# Mutating a nanobody against a bacterial MoaF-like domain-containing protein

Target, the MoaF-like domain-containing protein: MPLQAILHTVIFRSRGIEMVAQATSPLDVGQVLEISFQPFTPRMTIHSEWELTVEIVSGDNVGFSDRVEYEAVAIRDNLVLLSWQEHIGSTIVHVLDFHSGEAHTVVTPDEGDVMRLKGCIENK

Starting nanobody, numbered sequentially rather than by an antibody scheme: EVQLQASGGGLVQAGGSLRLSCAASRSLFRLNMMGWYRQAPGKQRELVASILRDGSTNYPDSVKGRFAISRDNAENTVYLQMNSLKPEDTAVYYCNTLRSVVQSFWGQGTQVTVSS

Co-folded model of the target and the binder:
């Protein structure tokens, strides 16, 4: 799917009509996802259509945990845009490609440099 | 100078109380979250308390109602009040702050041992 088509769809659905379409998440309640990045591994546990817990299970910050409100958008079959803001102020954006098993992730800290990461998805 | 110093650990009887302190440099104390973690032998490190600059706090169920985190902004210090201590609270306790999940700052640990 070309990027122009995706952006056009998102813009059209950004108003209140999209709220009905966005009430359901493409992620399942109870689903557990891990993404293996080289420096660390986050584990996401989906509690509902709008809440998850992220937990760092390997790397320098093992033990970090945050319960956040997330948004997930099915861009197309097996391709999900997943995002949230952490209480520490970081904005997290994942592009999850369930066909390839790859995640492309941007972390924007409240202070400091943006980080761009590539990792492997593990559905637990 | 990037420094976090945790202190206040020791040996305490079950049912007892202990207060940990963590002094931070001004630059680290300005970050949005201060946290206390613990690691028992053979276990993965876990968060036991966090406090944001706005004063909001978070605890896992294992310590909720027994542990209380607080901050003193004038002294750049966070505290962990641990009450009703149990042998399973035995661990090395660390204070921490972070800019992101890949840029964190850790103090040296302080041992807490709870005897039965």
């Amino acid at each position: 799917m070309p990027l122009q088509a995706i952006l056009h769809t998102v813009i059209f659905r950004s108003r209140g009509i999209e709220m009905v379409a966005q009430a359901t998440s493409p992620l399942d309640v109870g689903q557990v996802l891990e993404i293996s990045f080289q420096p660390f591994t986050p584990r996401m546990t989906i509690h509902s259509e709008w809440e998850l817990t992220v937990e760092i299970v390997s790397g320098d910050n093992v033990g970090f945990s945050d319960r956040v409100e997330y948004e997930a958008v099915a861009i197309r079959d097996n391709l999900v845009l997943l995002s949230w803001q952490e209480h520490i102020g970081s904005t997290i954006v994942h592009v999850l490609d369930f066909h390839s098993g790859e995640a492309h992730t941007v972390v924007t800290p409240d202070e400091g440099d943006v980080m761009r990461l590539k990792g492997c998805i593990e559905n637990k | 100078e990037v420094q976090l110093q945790a202190s206040g650990g020791g040996l305490v009887q079950a049912g007892g109380s202990l207060r940990l302190s963590c002094a931070a440099s001004r630059s680290l104390f300005r970050l949005n979250m201060m946290g206390w973690y613990r690691q028992a032998p053979g276990k993965q490190r876990e968060l036991v308390a966090s406090i944001l600059r706005d004063g909001s706090t978070n605890y896992p169920d294992s310590v909720k109602g027994r542990f209380a985190i607080s901050r003193d902004n004038a002294e750049n210090t966070v505290y962990l009040q641990m009450n009703s201590l149990k042998p399973e609270d035995t661990a090395v306790y660390y204070c921490n702050t972070l800019r992101s999940v890949v840029q964190s700052f850790w103090g040296q640990g302080t041992q807490v041992t709870v005897s039965s």

All structures, and all judgments of whether binding rose, fell or held, were computed rather than measured.

## Round 1: Arg99Phe, Ser100Ala

The binder's CDR3 received phenylalanine in place of Arg99 and alanine in place of Ser100, which had rested against the target's Glu111 and Pro109, respectively. Carrying these mutations, the modelled complex appeared far less stable than the reference, at this point the starting nanobody. No reliable pose emerged, leaving the cause unclear.

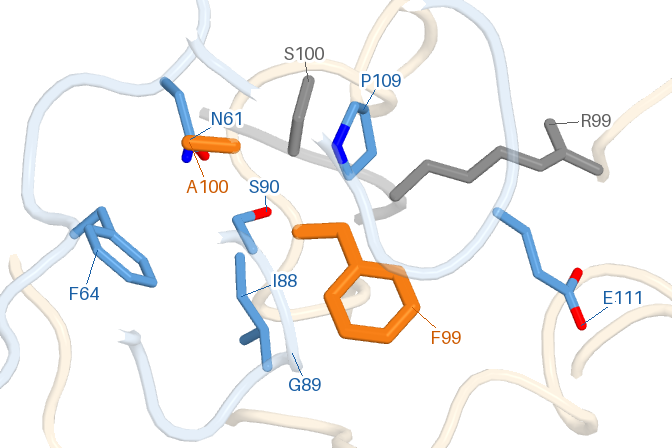
Arg99Phe and Ser100Ala overlaid on the reference pose near target Pro109 and Glu111, with old side chains gray, new ones orange and target residues blue. Here and below, any dashes link polar atoms that lie close in one sampled model; only those that persist from model to model count as bonds in the text.

## Round 2: Leu98Glu, Arg99Phe, Gln103Ala

CDR3 took glutamate in place of Leu98, phenylalanine in place of Arg99 and alanine in place of Gln103. The leucine had packed against target Phe64 and Ile88 and the arginine against Glu111; the glutamine had no steady partner. Predicted affinity was severely compromised. Without a dependable pose, the mutations' effects could not be separated.

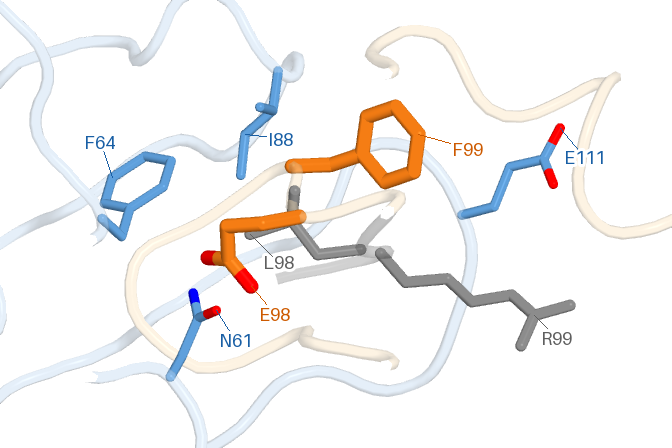
Leu98Glu and Arg99Phe overlaid on the reference pose near target Phe64, Ile88 and Glu111.

## Round 3: Asn96His, Arg99Lys, Val101Gly

Histidine went in place of Asn96, which grazed target Asn61, and lysine in place of Arg99, beside target Glu111. Glycine stood in place of Val101, which lay against the target's Phe40, Ile56 and Phe64. Once these CDR3 mutations were made, the predicted interaction was badly undermined. The binder found no convincing placement, plausibly because glycine left that hydrophobic patch uncovered.

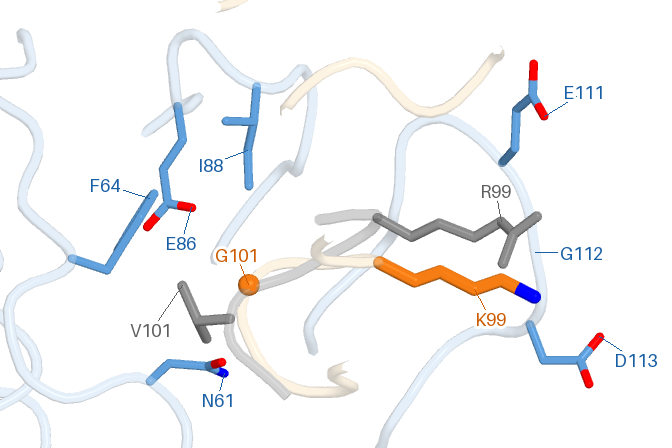
Val101Gly and Arg99Lys near target Phe64, Ile88 and Glu111.

## Round 4: Leu98Glu, Ser100Ala

Glutamate in place of Leu98 was paired with alanine in place of Ser100, altering CDR3's contacts with target Phe64, Ile88 and Pro109. Compared with the reference, the pair produced much looser predicted binding. The pose was unresolved; trading a hydrophobic contact for a charge may have been costly in this particular background.

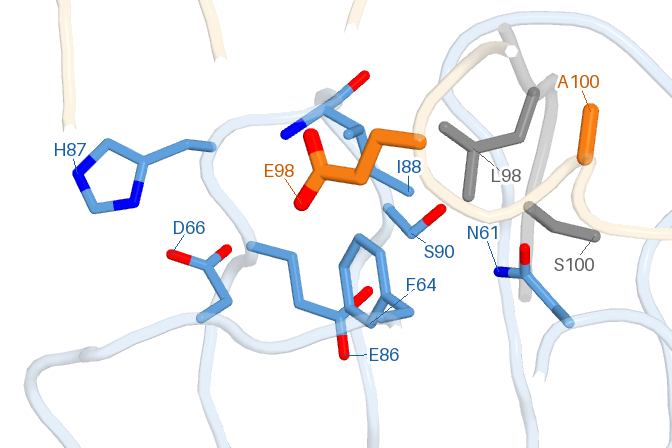
Leu98Glu and Ser100Ala overlaid on the reference pose near target Asn61, Phe64 and Ile88.

## Round 5: Arg99Gly, Val101Leu, Ser104Pro

CDR3 received glycine in place of Arg99, leucine in place of Val101 and proline in place of Ser104. The originals had touched, in order, the target's Glu111, its hydrophobic patch and Asn61. The modelled complex appeared far less stable than the reference and had no trustworthy pose. Glycine and proline may have reshaped the loop, or leucine may have fitted valine's site poorly.

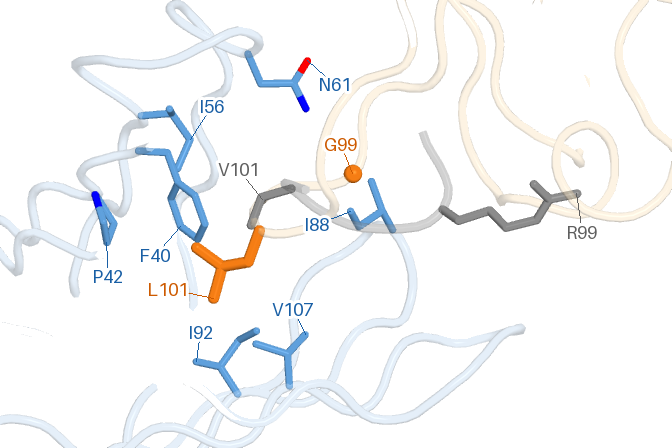
Val101Leu and Arg99Gly near target Phe40, Ile56 and Ile88.

## Round 6: Asn32Glu, Leu52Gly, Leu98Phe

CDR1 took glutamate in place of Asn32, which hydrogen-bonded to the target's His87 backbone and packed against Ile88. CDR2 took glycine in place of Leu52, another partner of His87, and CDR3 phenylalanine in place of Leu98, beside target Phe64 and Ile88. Predicted affinity was compromised.

Phe98 kept leucine's partners and added target Asn61, but Glu32 only brushed Ile88 and Gly52 made no lasting contact. Elsewhere, binder Leu47 reached target Gly63 and the Ser100 backbone bonded to target Asn61, while binder Gln44 stopped packing against target Val62. The weaker hold on the His87 loop probably outweighed the gains.

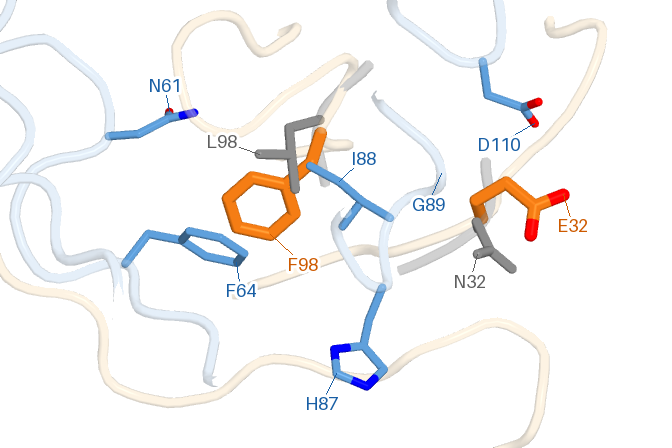
Leu98Phe and Asn32Glu near target Phe64, His87 and Ile88.

## Round 7: Met33Leu, Leu52Arg, Val101Ile

This round put leucine in place of Met33, arginine in place of Leu52 and isoleucine in place of Val101, one mutation per CDR. The old residues had contacted target Ile88, His87 and the hydrophobic patch, respectively. The predicted interaction was greatly undermined, and no pose was credible. Even isoleucine's extra carbon might have crowded the patch, though either companion could have been responsible.

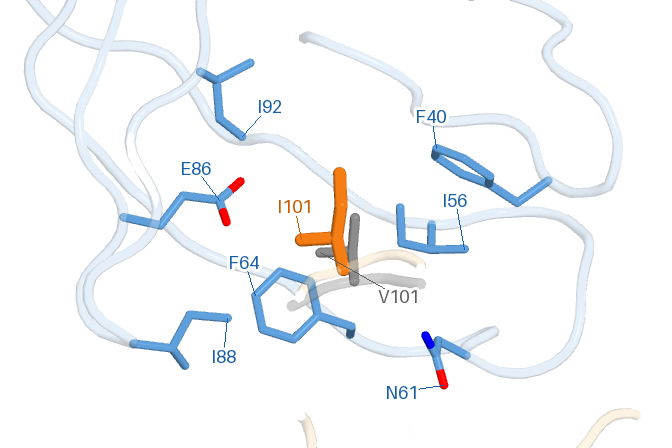
Val101Ile near target Phe40, Ile56 and Phe64.

## Round 8: Asn32Pro, Arg99Phe, Ser100Ala

Proline in place of Asn32 joined phenylalanine in place of Arg99 and alanine in place of Ser100. The asparagine had engaged target His87 and Ile88, the other two Glu111 and Pro109. Together they produced tighter predicted binding, and this design became the reference.

Pro32 gave up the His87 hydrogen bond but stayed against Ile88, and Ala100 stayed against Pro109. Phe99 lightly touched target Ile88, Ser90 and Pro109 through Glu111. In the framework, Tyr37 packed against and hydrogen-bonded to target Asn61, and Leu47 formed a backbone-to-backbone bond with target Val62. Only proline distinguished this design from round 1, so it made the difference in this combination, perhaps by stiffening CDR1.

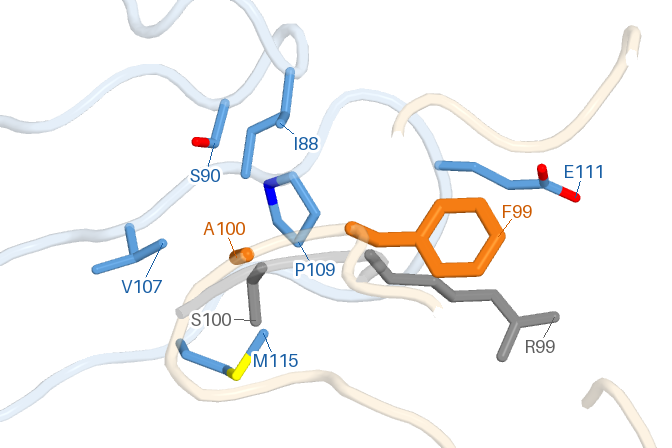
Arg99Phe and Ser100Ala near target Ile88, Pro109 and Glu111.

## Round 9: Phe29Ser, Leu98Glu

CDR1 received serine in place of Phe29, which had no steady target contact. CDR3 received glutamate in place of Leu98, now lying against target Asn61 and Phe64. Carrying both, the modelled complex appeared far more stable, and the design became the reference.

Glu98 hydrogen-bonded to Asn61 while still packing against Phe64, a plausible fit for a polar tip on a nonpolar stem. Asn61 also gained a hydrogen bond from binder Ser104 and packing from Val101, but lost its bonds to Tyr37, Asn96 and the Val101 backbone. Ser29 made no stable contact. Since glutamate had featured in two earlier losses, any benefit seemed to depend on its neighbours, and Ser29 could have contributed indirectly.

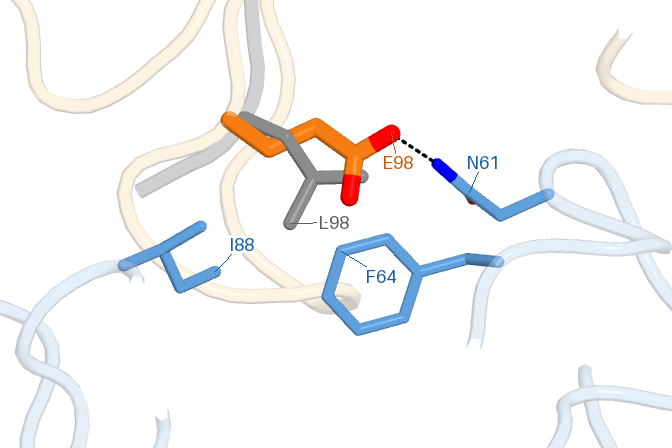
Leu98Glu near target Asn61, Phe64 and Ile88.

## Round 10: Asn58Ser, Phe99His

CDR2 took serine in place of Asn58, which skimmed target Ser65, and CDR3 histidine in place of Phe99, which packed against target Glu111. Predicted affinity was heavily compromised. No firm pose resulted; the smaller, more polar ring may have packed less well.

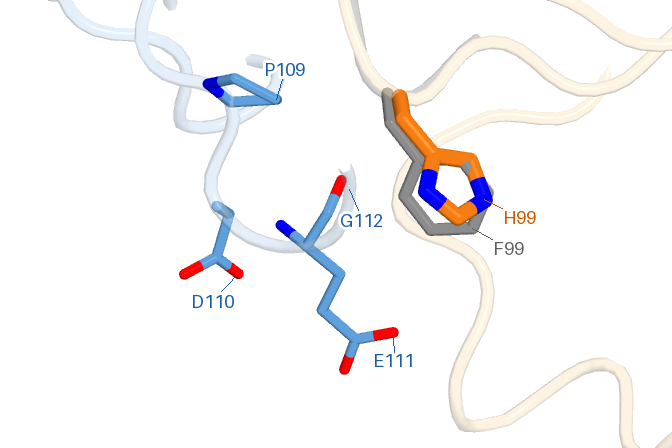
Phe99His near target Pro109, Asp110 and Glu111.

## Round 11: Asn96Gly, Glu98Tyr, Val101Arg

CDR3 received glycine in place of Asn96, tyrosine in place of Glu98 and arginine in place of Val101. All three originals had touched target Asn61, Asn96 only faintly; Glu98 also met Phe64, and Val101 the whole hydrophobic patch. The predicted interaction was sharply undermined, with no settled pose. Placing a long, charged side chain on that patch was a likely cause, as was losing Glu98's hydrogen bond.

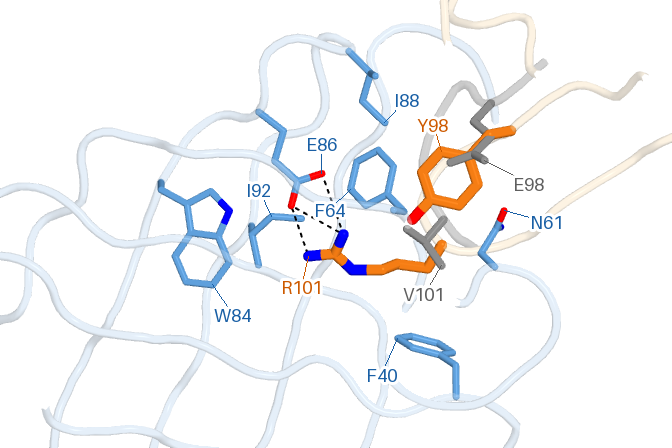
Val101Arg and Glu98Tyr near target Phe40, Asn61 and Phe64.

## Round 12: Pro32Thr, Leu52Met

Threonine went in place of Pro32, which packed against target Ile88, and methionine in place of Leu52, now only grazing target His87 and Ile88. Compared with the reference, these produced much looser predicted binding. The pose was uncertain, but rounds 1 and 8 made the loss of proline the likelier cause.

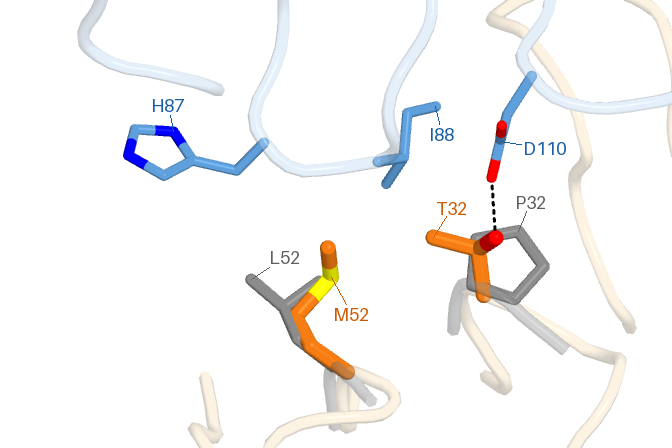
Pro32Thr and Leu52Met near target His87, Ile88 and Asp110.

## Round 13: Pro32Leu, Met33Glu, Arg53Val

CDR1 took leucine in place of Pro32 and glutamate in place of Met33, both partners of target Ile88, with Met33 also touching Phe64. CDR2 took valine in place of Arg53, which formed a salt bridge with target Asp110. The modelled complex appeared far less stable and lacked a reliable pose. Losing proline, breaking the salt bridge and putting charge against hydrophobic residues could each have contributed.

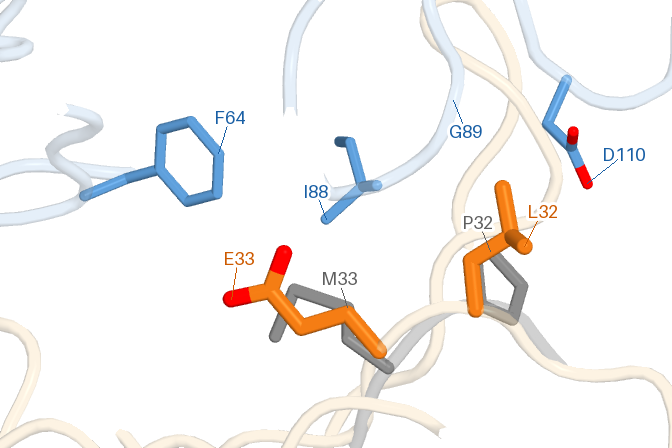
Pro32Leu and Met33Glu overlaid on the reference pose near target Phe64, Ile88 and Asp110.

## Round 14: Arg30Ser, Met33Phe, Ser56Thr

CDR1 received serine in place of Arg30 and phenylalanine in place of Met33, and CDR2 threonine in place of Ser56. Only Met33 had steady target partners, Phe64 and Ile88. Predicted affinity was improved, and the design became the reference.

Phe33 kept both partners, while binder Pro32 and Phe99 gained packing against target Asp110. Ser30 and Thr56 made no persistent contact. A rigid aromatic ring may have covered the hydrophobic surface better than methionine, although no variant isolated it.

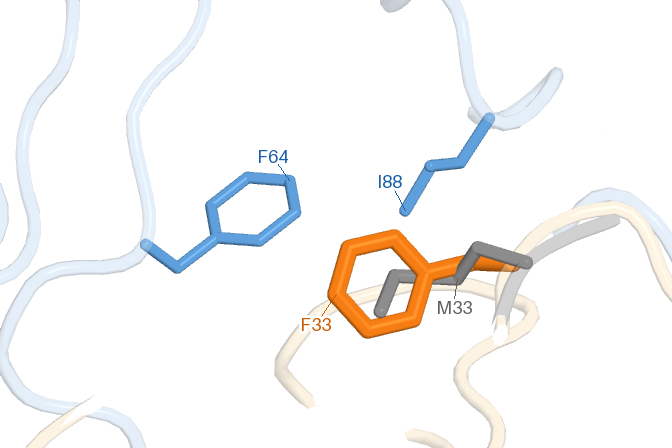
Met33Phe near target Phe64 and Ile88.

## Round 15: Pro32Trp, Ala100Tyr

CDR1 took tryptophan in place of Pro32, which lay against target Ile88 and Asp110, and CDR3 tyrosine in place of Ala100, against target Pro109. Once both were in, the predicted interaction was badly undermined. No convincing pose remained, possibly because large rings could not fit where compact residues had sat.

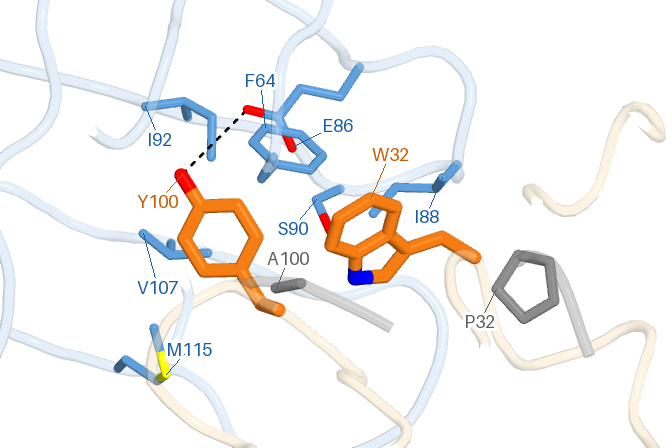
Ala100Tyr and Pro32Trp near target Phe64, Ile88 and Val107.

## Round 16: Asn58Trp, Ala100Pro, Ser104Leu

The binder received tryptophan in place of Asn58, proline in place of Ala100 and leucine in place of Ser104. The originals had, respectively, brushed target Ser65, packed against Pro109 and hydrogen-bonded to Asn61. The mutations produced far looser predicted binding than the reference, without a dependable pose. Leucine could not supply serine's side-chain hydrogen bond, and proline may have distorted CDR3.

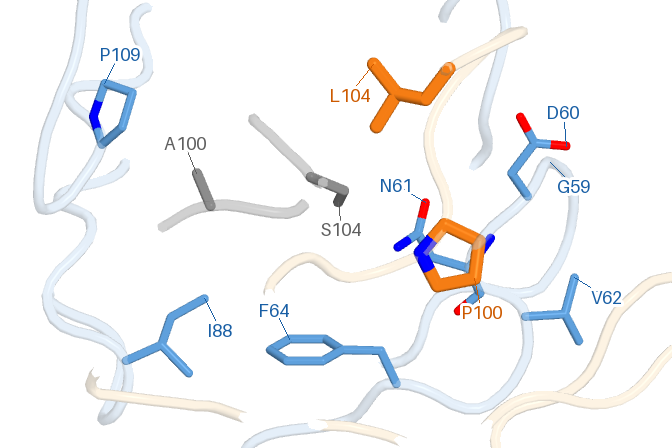
Ala100Pro and Ser104Leu overlaid on the reference pose near target Asp60, Asn61 and Pro109.

## The final design

The round 14 design was the best overall, with a confidently modelled interface and predicted binding far better than at the start. It carried Ser29, Ser30, Pro32, Phe33, Thr56, Glu98, Phe99 and Ala100.

Final sequence: EVQLQASGGGLVQAGGSLRLSCAASRSLSSLPFMGWYRQAPGKQRELVASILRDGTTNYPDSVKGRFAISRDNAENTVYLQMNSLKPEDTAVYYCNTEFAVVQSFWGQGTQVTVSS

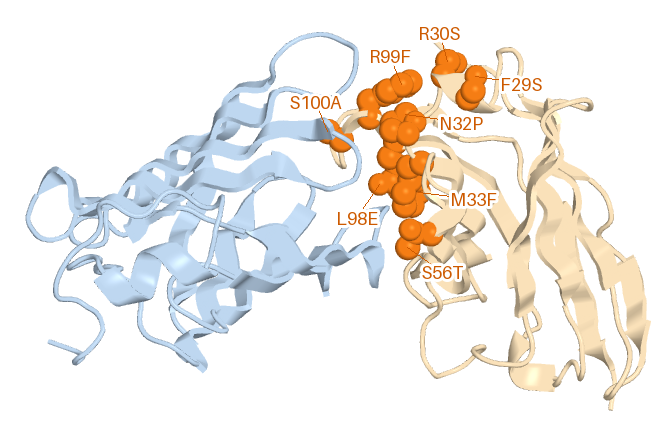
The final complex, with the target pale blue, the binder pale orange and mutated side chains as orange spheres.

## What this target wants

The predictions favored hydrophobic cover for the target's strands. Binder Val101 lay against Phe40, Ile56 and Phe64, and the never-mutated Val102 against Phe40, Val107 and Met115. Aromatic Phe33 met target Phe64 and Ile88, with compact, rigid Pro32 also against Ile88.

Around the target's loops, they favored a mixture of polar bonds and packing. Binder Glu98 and Ser104 hydrogen-bonded to Asn61, while framework Tyr37, Gln44, Leu47 and Trp106 lined the stretch from Asp60 to Gly63. At the target's acidic loop, binder Arg53 and Arg26 formed salt bridges with Asp110 and Glu111, respectively. Phe99 packed against both and bonded to the Asp110 backbone, while small Ala100 sat against target Pro109.

The predictions argued against replacing Val101 or an established Pro32, and against charge at binder position 33, bulk or proline at 100, and losing the serine at 104. Those mutations always came with others, so each warning remained tentative. Context mattered too: Glu98, Phe99 and Ala100 were favored only in designs that also carried Pro32.